Substitutions in a minibinder against a bacterial cold-shock protein

The target was a bacterial cold-shock protein, from a family known for binding single-stranded nucleic acids. Its site was a strand surface with exposed aromatic side chains, bordered by loops carrying lysine, proline and aspartate.

Target sequence: MRRRGNLTGTVKWFNNKKGYGFIGREDGPDVFVHYSAILEEGYRSLSEGDFVEFDIVTGPKGPQAANVTKKKD

Starting binder, a helical design of 81 residues: DEEEKIEKKIMNKLEKAMDKLMELAEEGSPEAAKRMTEVMGKLGAFLKKETKKVSPKFKKKVIIIFNSMYQWFQAVIKLIQ

Backbone model:
């Protein structure tokens, strides 16, 4: 399924050493996220509890987050 | 301390399992899917045994991580079939 729009979720966990983790959602399965999907400049990382916007795309390793933006405040 | 060492052992196993699962998902064959299922089964058994040795709070964290991996794993298996 292809859909434009910003999904939201909360980071359930993120392995900073390996640069991947999962984003949790209320109305869907958890979504794999790699640090390269983060749009922020500089140090790209996520922390447990971060609120994020993202899209879901299908990659060679299955569904994953894209265009991930941290929502501060 | 001894609990902290067990916690590191658990987190390391989760990391290594996820790395292997990602490799197999990229391969994307029916054989890879069967091996992914075996990896998930062995990880589940390991975690059931080892999480008895840690705090309930840490055990809940491990279960959250495992459930994320399991949901992702099921999605990947569907794509292969």
């Amino acid at each position: 399924m292809r859909r434009r729009g910003n999904l939201t979720g909360t980071v359930k966990w993120f392995n900073n050493k390996k640069g991947y983790g999962f984003i949790g959602r209320e109305d869907g399965p958890d979504v794999f996220v790699h640090y390269s999907a983060i749009l922020e400049e500089g140090y790209r990382s996520l922390s447990e509890g971060d609120f994020v916007e993202f899209d879901i795309v299908t990659g060679p390793k299955g569904p994953q987050a894209a265009n991930v933006t941290k929502k501060k405040d | 301390d001894e609990e902290e060492k067990i916690e590191k052992k658990i987190m390391n196993k989760l990391e290594k399992a996820m790395d292997k699962l990602m490799e197999l998902a990229e391969e994307g064959s029916p054989e890879a899917a069967k091996r992914m299922t075996e990896v998930m089964g062995k990880l589940g058994a390991f975690l059931k045994k080892e999480t008895k040795k840690v705090s309930p709070k840490f055990k809940k964290k491990v279960i959250i991580i495992f459930n994320s991996m399991y949901q992702w794993f099921q999605a990947v298996i569907k794509l292969i079939q």

Binder helix 1 lay across target K18, Y20, F22 and F32, while helix 3 ran past target K12, W13, F22, P29, D30 and P63. Both reached target K61. All structures and binding effects described here were computed, and none was measured in an experiment. Each trial applied substitutions to the template, meaning the best design so far, and was compared with it.

1. M18F+M22Q+M69S replaced three binder methionines. M18 lay against target Y20, F22 and F32, M22 against target Y20 and F32, and M69 only grazed target W13 and F22. The variant ranked far lower and was dropped. It could not be placed reliably on the target. Reshaping the hydrophobic cover over these rings and making it more polar may have spoiled the fit.

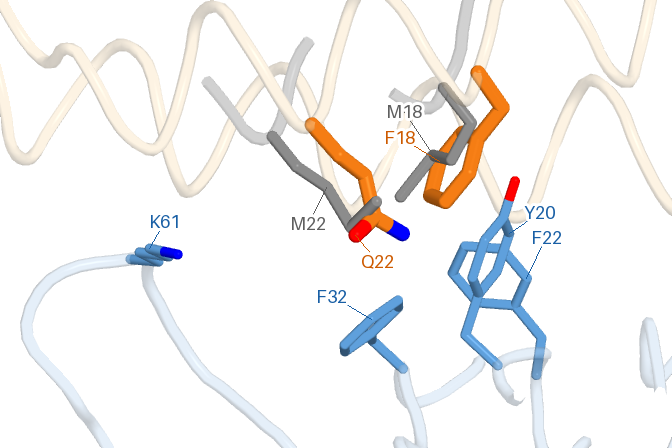
M18F+M22Q beside target Y20, F22, F32 and K61, with old side chains gray, new ones orange and target residues blue. Dashes in these pictures mark polar contacts in a single prediction; the text counts only contacts that most of the models share.

2. M22L+S68F changed the methionine over target Y20 and F32, and a serine that hydrogen-bonded to target W13 and D30 while touching F22. Predicted affinity decreased sharply, so the template stood. No dependable complex emerged. Phenylalanine cannot make the serine's hydrogen bonds and was probably too large for its place.

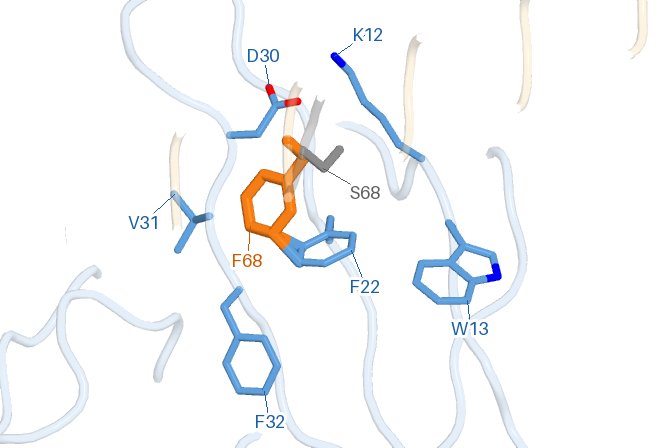
S68F among target K12, W13, F22, D30, V31 and F32.

3. D19N+A75G altered an aspartate that formed a salt bridge with target K18 and a hydrogen bond with target Y20, and an alanine resting on target P63. This design ranked far lower and was set aside. Binder N19 scarcely reached either partner, and G75 had no lasting contact. Lost charge pairing, lost packing and glycine's weak helix preference could each have contributed.

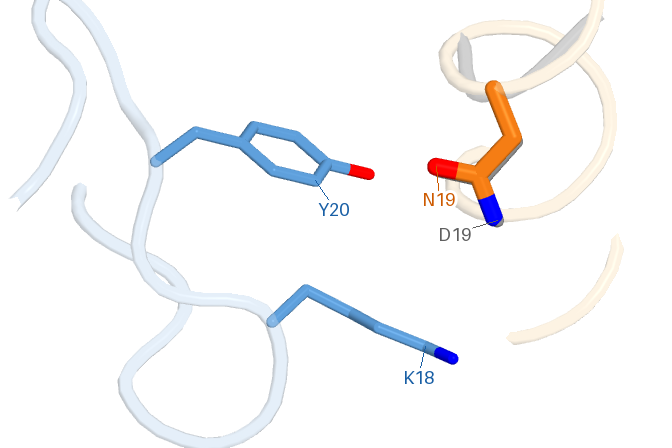
D19N with target K18 and Y20.

4. M22L+L79M exchanged hydrophobic residues at binder position 22, over target Y20 and F32, and position 79, against target G62. The pair ranked higher and became the template. Binder L22 kept both rings and added target K61, while M79 added target T58. Binder D19 also gained packing against target K18, and binder W72 against target F32. Closer packing was a plausible cause, though neither substitution could be credited alone.

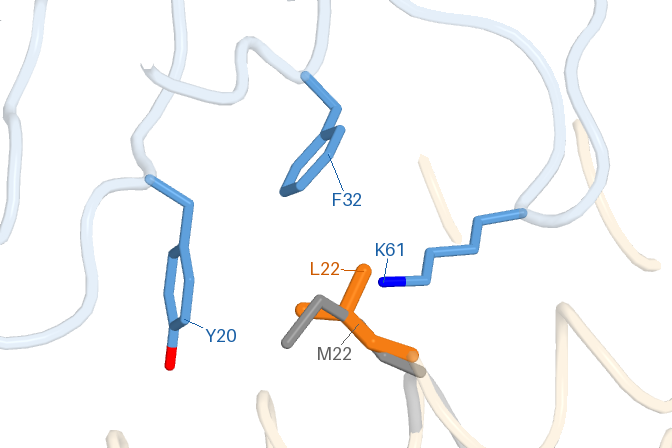
M22L with target Y20, F32 and K61.

5. D19T+E26S+M69L changed the binder's partner for target K18 and Y20, a glutamate against target K61, and the methionine near target W13 and F22. A large decrease in predicted affinity left the template in place. Binder T19 kept the hydrogen bond but lost the salt bridge, S26 still met target K61, and L69 met target F22. Binder S68 lost its bond to target W13, and W72 its contact with target F32. The missing charge at position 19 was a likely contributor.

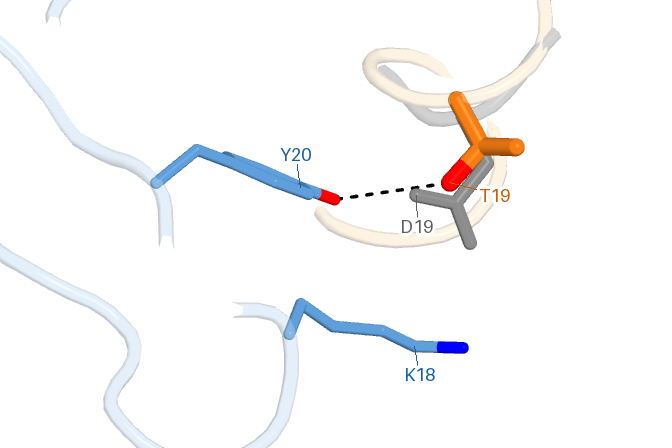
D19T beside target K18 and Y20.

6. E15Y+S68W+W72M involved both contacting helices. Binder E15 hydrogen-bonded to target N15 and touched K18, S68 bonded to target W13 and D30, and W72 covered target F22 and F32 while bonding to the target K61 backbone. The variant ranked far lower and was discarded. Its position on the target was uncertain. Crowding at binder position 68 and the removal of hydrogen-bonding groups were reasonable suspects.

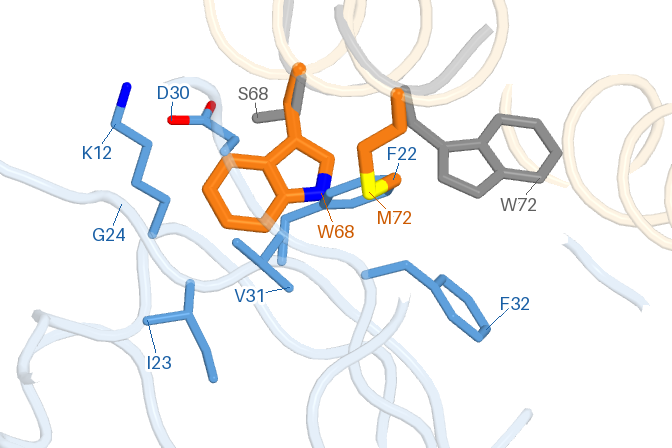
S68W+W72M, superimposed on the template's pose, with target K12, F22, I23, G24, D30, V31 and F32.

7. I65M+W72I replaced the isoleucine on target W13 and the tryptophan spanning target F22, F32 and K61. Predicted affinity decreased greatly, and neither substitution was kept. Binder M65 still met target W13, and I72 packed against target F22, V31 and F32 without the backbone hydrogen bond. Binder S68 lost its bond to target W13 and A75 left target P63, although binder K61 gained a salt bridge to target E48. Hydrophobic contact alone seemed insufficient at position 72.

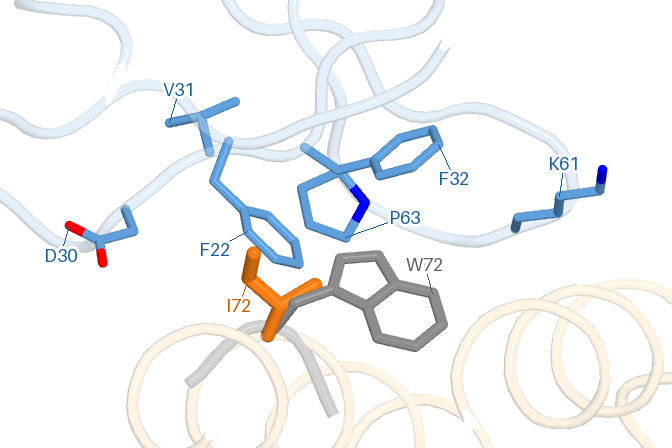
W72I among target F22, D30, V31, F32, K61 and P63.

8. E15Y+A25E+W72N changed the glutamate at target N15 and K18, an alanine against target K61, and the tryptophan linking target F22 and F32 to the K61 backbone. The result ranked far lower and was not retained. Without a trustworthy model of the complex, contacts could not explain it, though asparagine was probably too short to do the tryptophan's work.

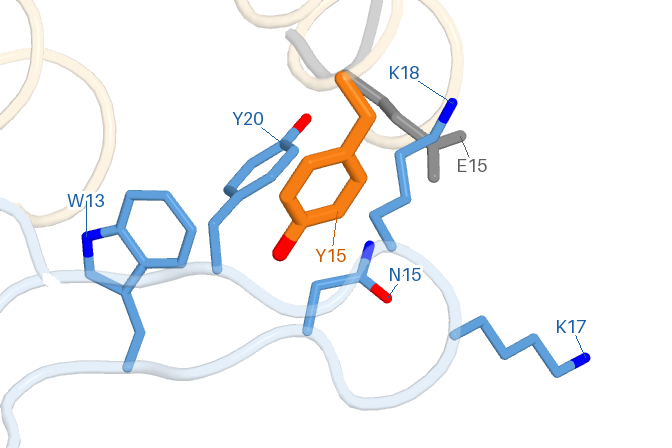
E15Y near target W13, N15, K17, K18 and Y20.

9. E15Q+E26A+A75V altered the residues facing target N15 and K18, target K61, and target P63, respectively. The ranking was about the same, and the template stayed. Binder Q15 kept its contacts and added a backbone hydrogen bond with target Y20, A26 only brushed target K61, and V75 remained on target P63. Elsewhere, packing was gained at target K12 and reduced at target K18 and F32. Neither glutamate's charge appeared essential, though gains may have offset losses.

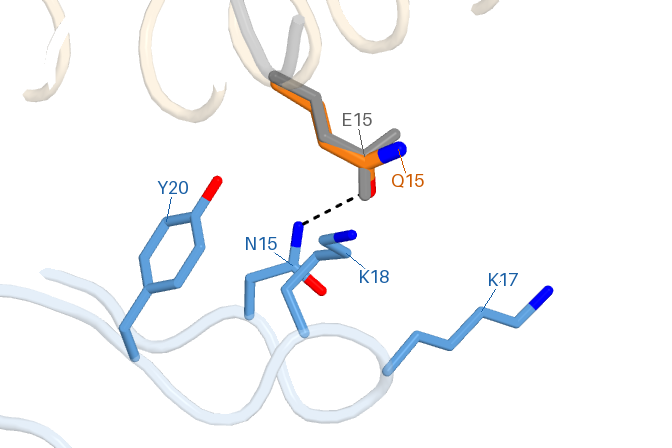
E15Q with target N15, K17, K18 and Y20.

10. A17S+G41K changed residues in binder helices 1 and 2 that had no consistent contact with the target. Predicted affinity was essentially unchanged, and the pair was not adopted. The new side chains made no stable contact either, which probably explained the tolerance.

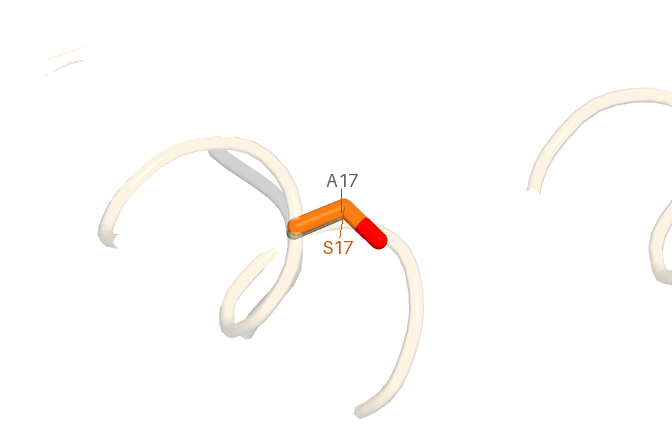
A17S, with no target residue close enough to draw.

11. E26F+Q71N replaced the glutamate on target K61 and a glutamine that lay against target P29 and D30, hydrogen-bonding to the latter's backbone. The design ranked far lower and was dropped. Binder F26 still touched target K61, but N71 lost its hold on the target. Binder L22 also left target K61, and S68 lost its bond to target W13. Asparagine, one methylene shorter than glutamine, probably could not reach the loop.

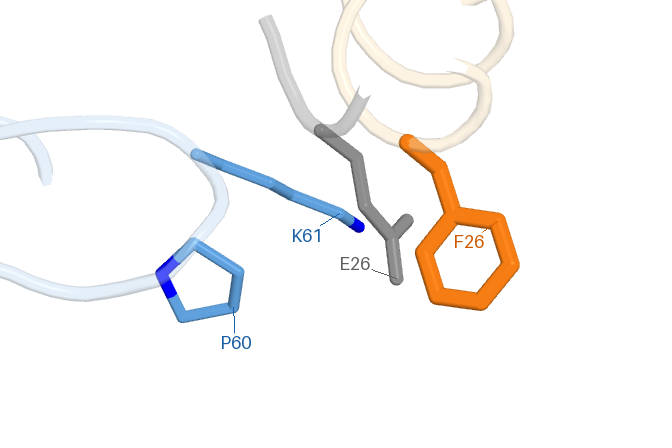
E26F beside target P60 and K61.

12. D1S+A75I changed the binder's first residue, which had no regular target partner, and the alanine on target P63. Predicted affinity increased, and both substitutions entered the template. Binder S1 remained unengaged, while I75 spanned target P29 and P63. Binder I64 gained contact with target K12, and W72 lost target F32. Filling the space between two nonpolar proline rings was the likeliest benefit, although A75I was not tested alone.

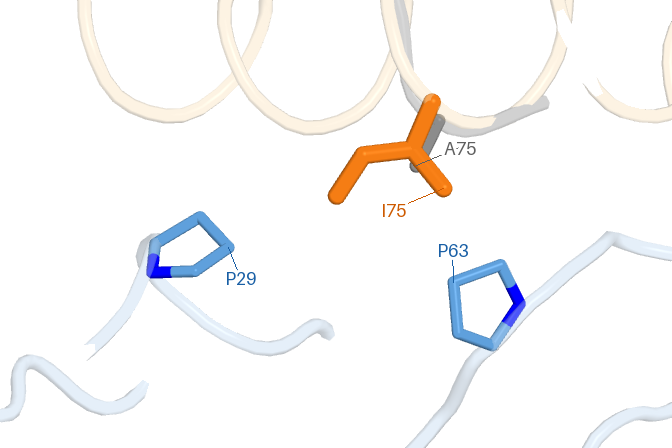
A75I with target P29 and P63.

13. P30L+V62A altered positions in binder helices 2 and 3, neither in sustained contact with the target. The variant ranked about level with the template, which was kept. Both new residues stayed out of the interface. Binder E15 gained a backbone hydrogen bond with target Y20, M79 met target T58, and L22 left target K61, apparently with little net effect.

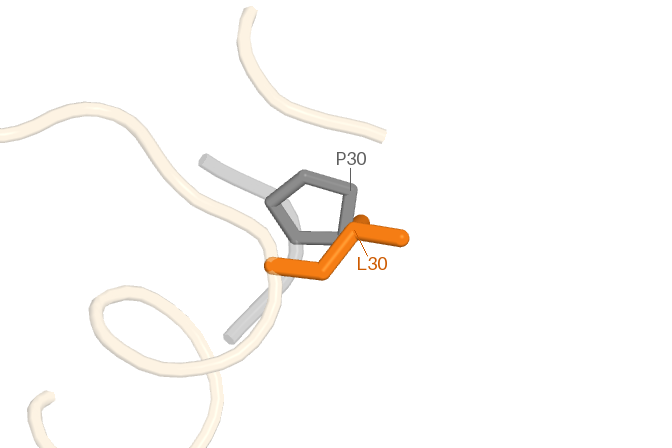
P30L, with no target residue near enough to show.

14. D19W+E26V replaced the aspartate paired with target K18 and Y20 and the glutamate against target K61. Predicted affinity decreased steeply, leaving the template as it was. The binder had no reliably modelled placement. A bulky, neutral tryptophan could not preserve the salt bridge, and valine's modest helix preference may have added to the cost.

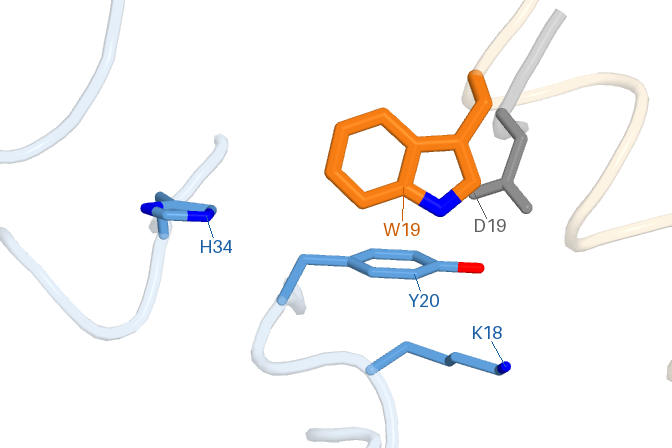
D19W near target K18, Y20 and H34.

15. K13R+I77V made conservative changes in binder helices 1 and 3, at residues lacking persistent target contacts. The ranking hardly moved, and neither was carried forward. Arginine and valine likewise found no partner, and presumably preserved the local charge and hydrophobic character.

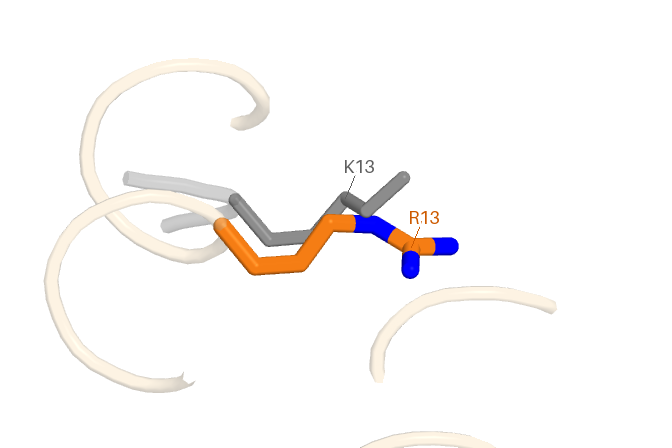
K13R, with no target residue within drawing range.

16. D19E+L22I lengthened the acid facing target K18 and Y20 and moved the branch point of the residue over target Y20, F32 and K61. This pair ranked lower and was not kept. Binder E19 retained the salt bridge and packed against both partners, but no longer hydrogen-bonded to target Y20. Binder I22 kept the leucine's partners, while A25 lost target K61. Exact length and shape therefore seemed to matter, beyond charge and hydrophobicity.

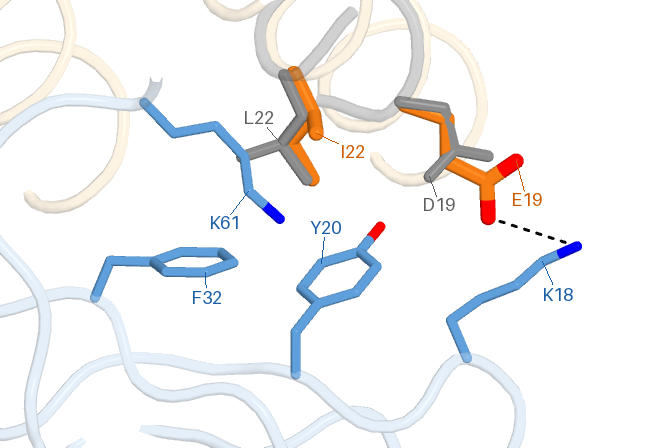
D19E+L22I with target K18, Y20, F32 and K61.

17. I65F+Q71M changed the isoleucine on target W13 and the glutamine that touched target P29 and bonded to the target D30 backbone. Predicted affinity decreased, so the template remained. Binder F65 still met target W13, and M71 lay against target P29 and D30 without the hydrogen bond. Losing the amide was a plausible cause, though the larger ring at position 65 could also have mattered.

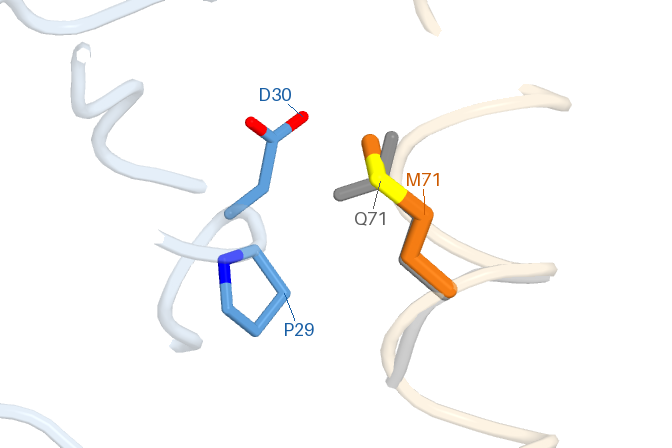
Q71M beside target P29 and D30.

18. M69L+W72Y+F73A clustered in binder helix 3. M69 had skimmed target W13 and F22, W72 had covered target F22 and bonded to the target K61 backbone, and F73 had no stable target contact. The variant ranked higher and became the template. Binder L69 packed against target W13, Y72 preserved both of the tryptophan's interactions, and A73 stayed unengaged. Binder E15 gained a backbone hydrogen bond with target Y20. Tyrosine offers both a ring and a donor, and firmer packing on target W13 may have helped, but the three effects could not be separated.

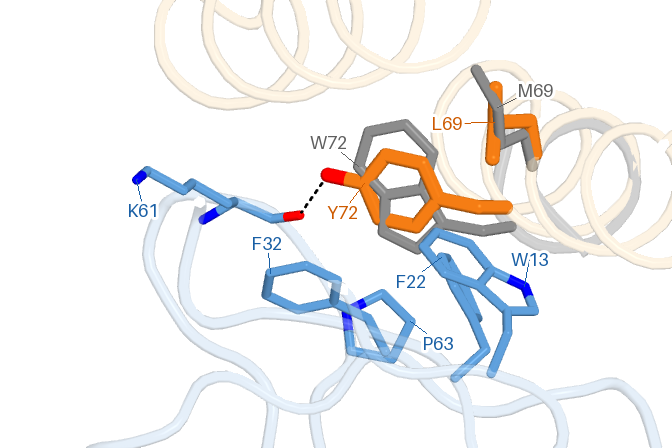
M69L+W72Y with target W13, F22, F32, K61 and P63.

The best design came from trial 18 and ranked far higher than the start, with a confidently predicted interface. It carried D1S+M22L+M69L+W72Y+F73A+A75I+L79M, accumulated in trials 4, 12 and 18.

Final sequence: SEEEKIEKKIMNKLEKAMDKLLELAEEGSPEAAKRMTEVMGKLGAFLKKETKKVSPKFKKKVIIIFNSLYQYAQIVIKMIQ

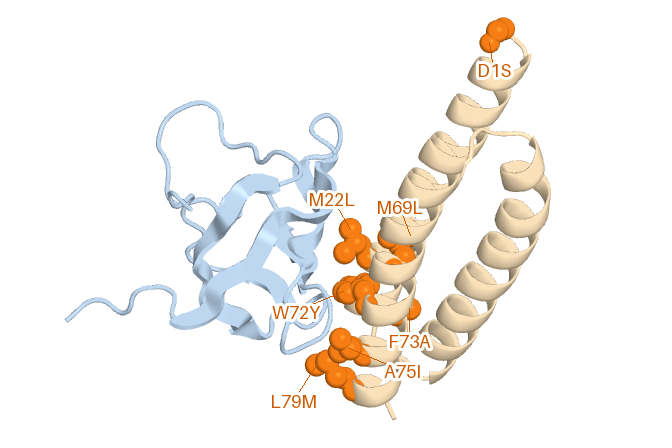
The final complex, with the target pale blue, the binder pale orange and side chains that differ from the start as orange spheres.

Because substitutions were always combined, the preferences at single positions remained inferences. On binder helix 1, the predictions favored hydrophobic M18 and L22 over the target's Y20, F22 and F32 patch. Beside them they favored D19, whose short acidic side chain engaged both target K18 and Y20. Every design with asparagine, threonine, tryptophan or glutamate there ranked lower. Binder E15 and E26 looked less demanding, accepting glutamine and alanine in one combination.

On helix 3, the predictions favored aliphatic I65 and L69 against target W13, a small hydrogen-bonding S68 between target W13 and D30, and Q71 with the length and amide to reach the target D30 backbone. Position 72 did best with an aromatic donor, tyrosine or tryptophan, that covered target F22 and bonded to the target K61 backbone. Position 75 did best with isoleucine bridging target P29 and P63.

The predictions disfavored designs with bulky rings at binder position 68, nonaromatic residues at 72, a shorter or nonpolar side chain at 71, tyrosine at 15 or glycine at 75. Trials confined to residues outside the interface changed little. Overall, predicted affinity increased when hydrophobic packing was extended while the polar contacts of binder positions 19, 68, 71 and 72 stayed intact.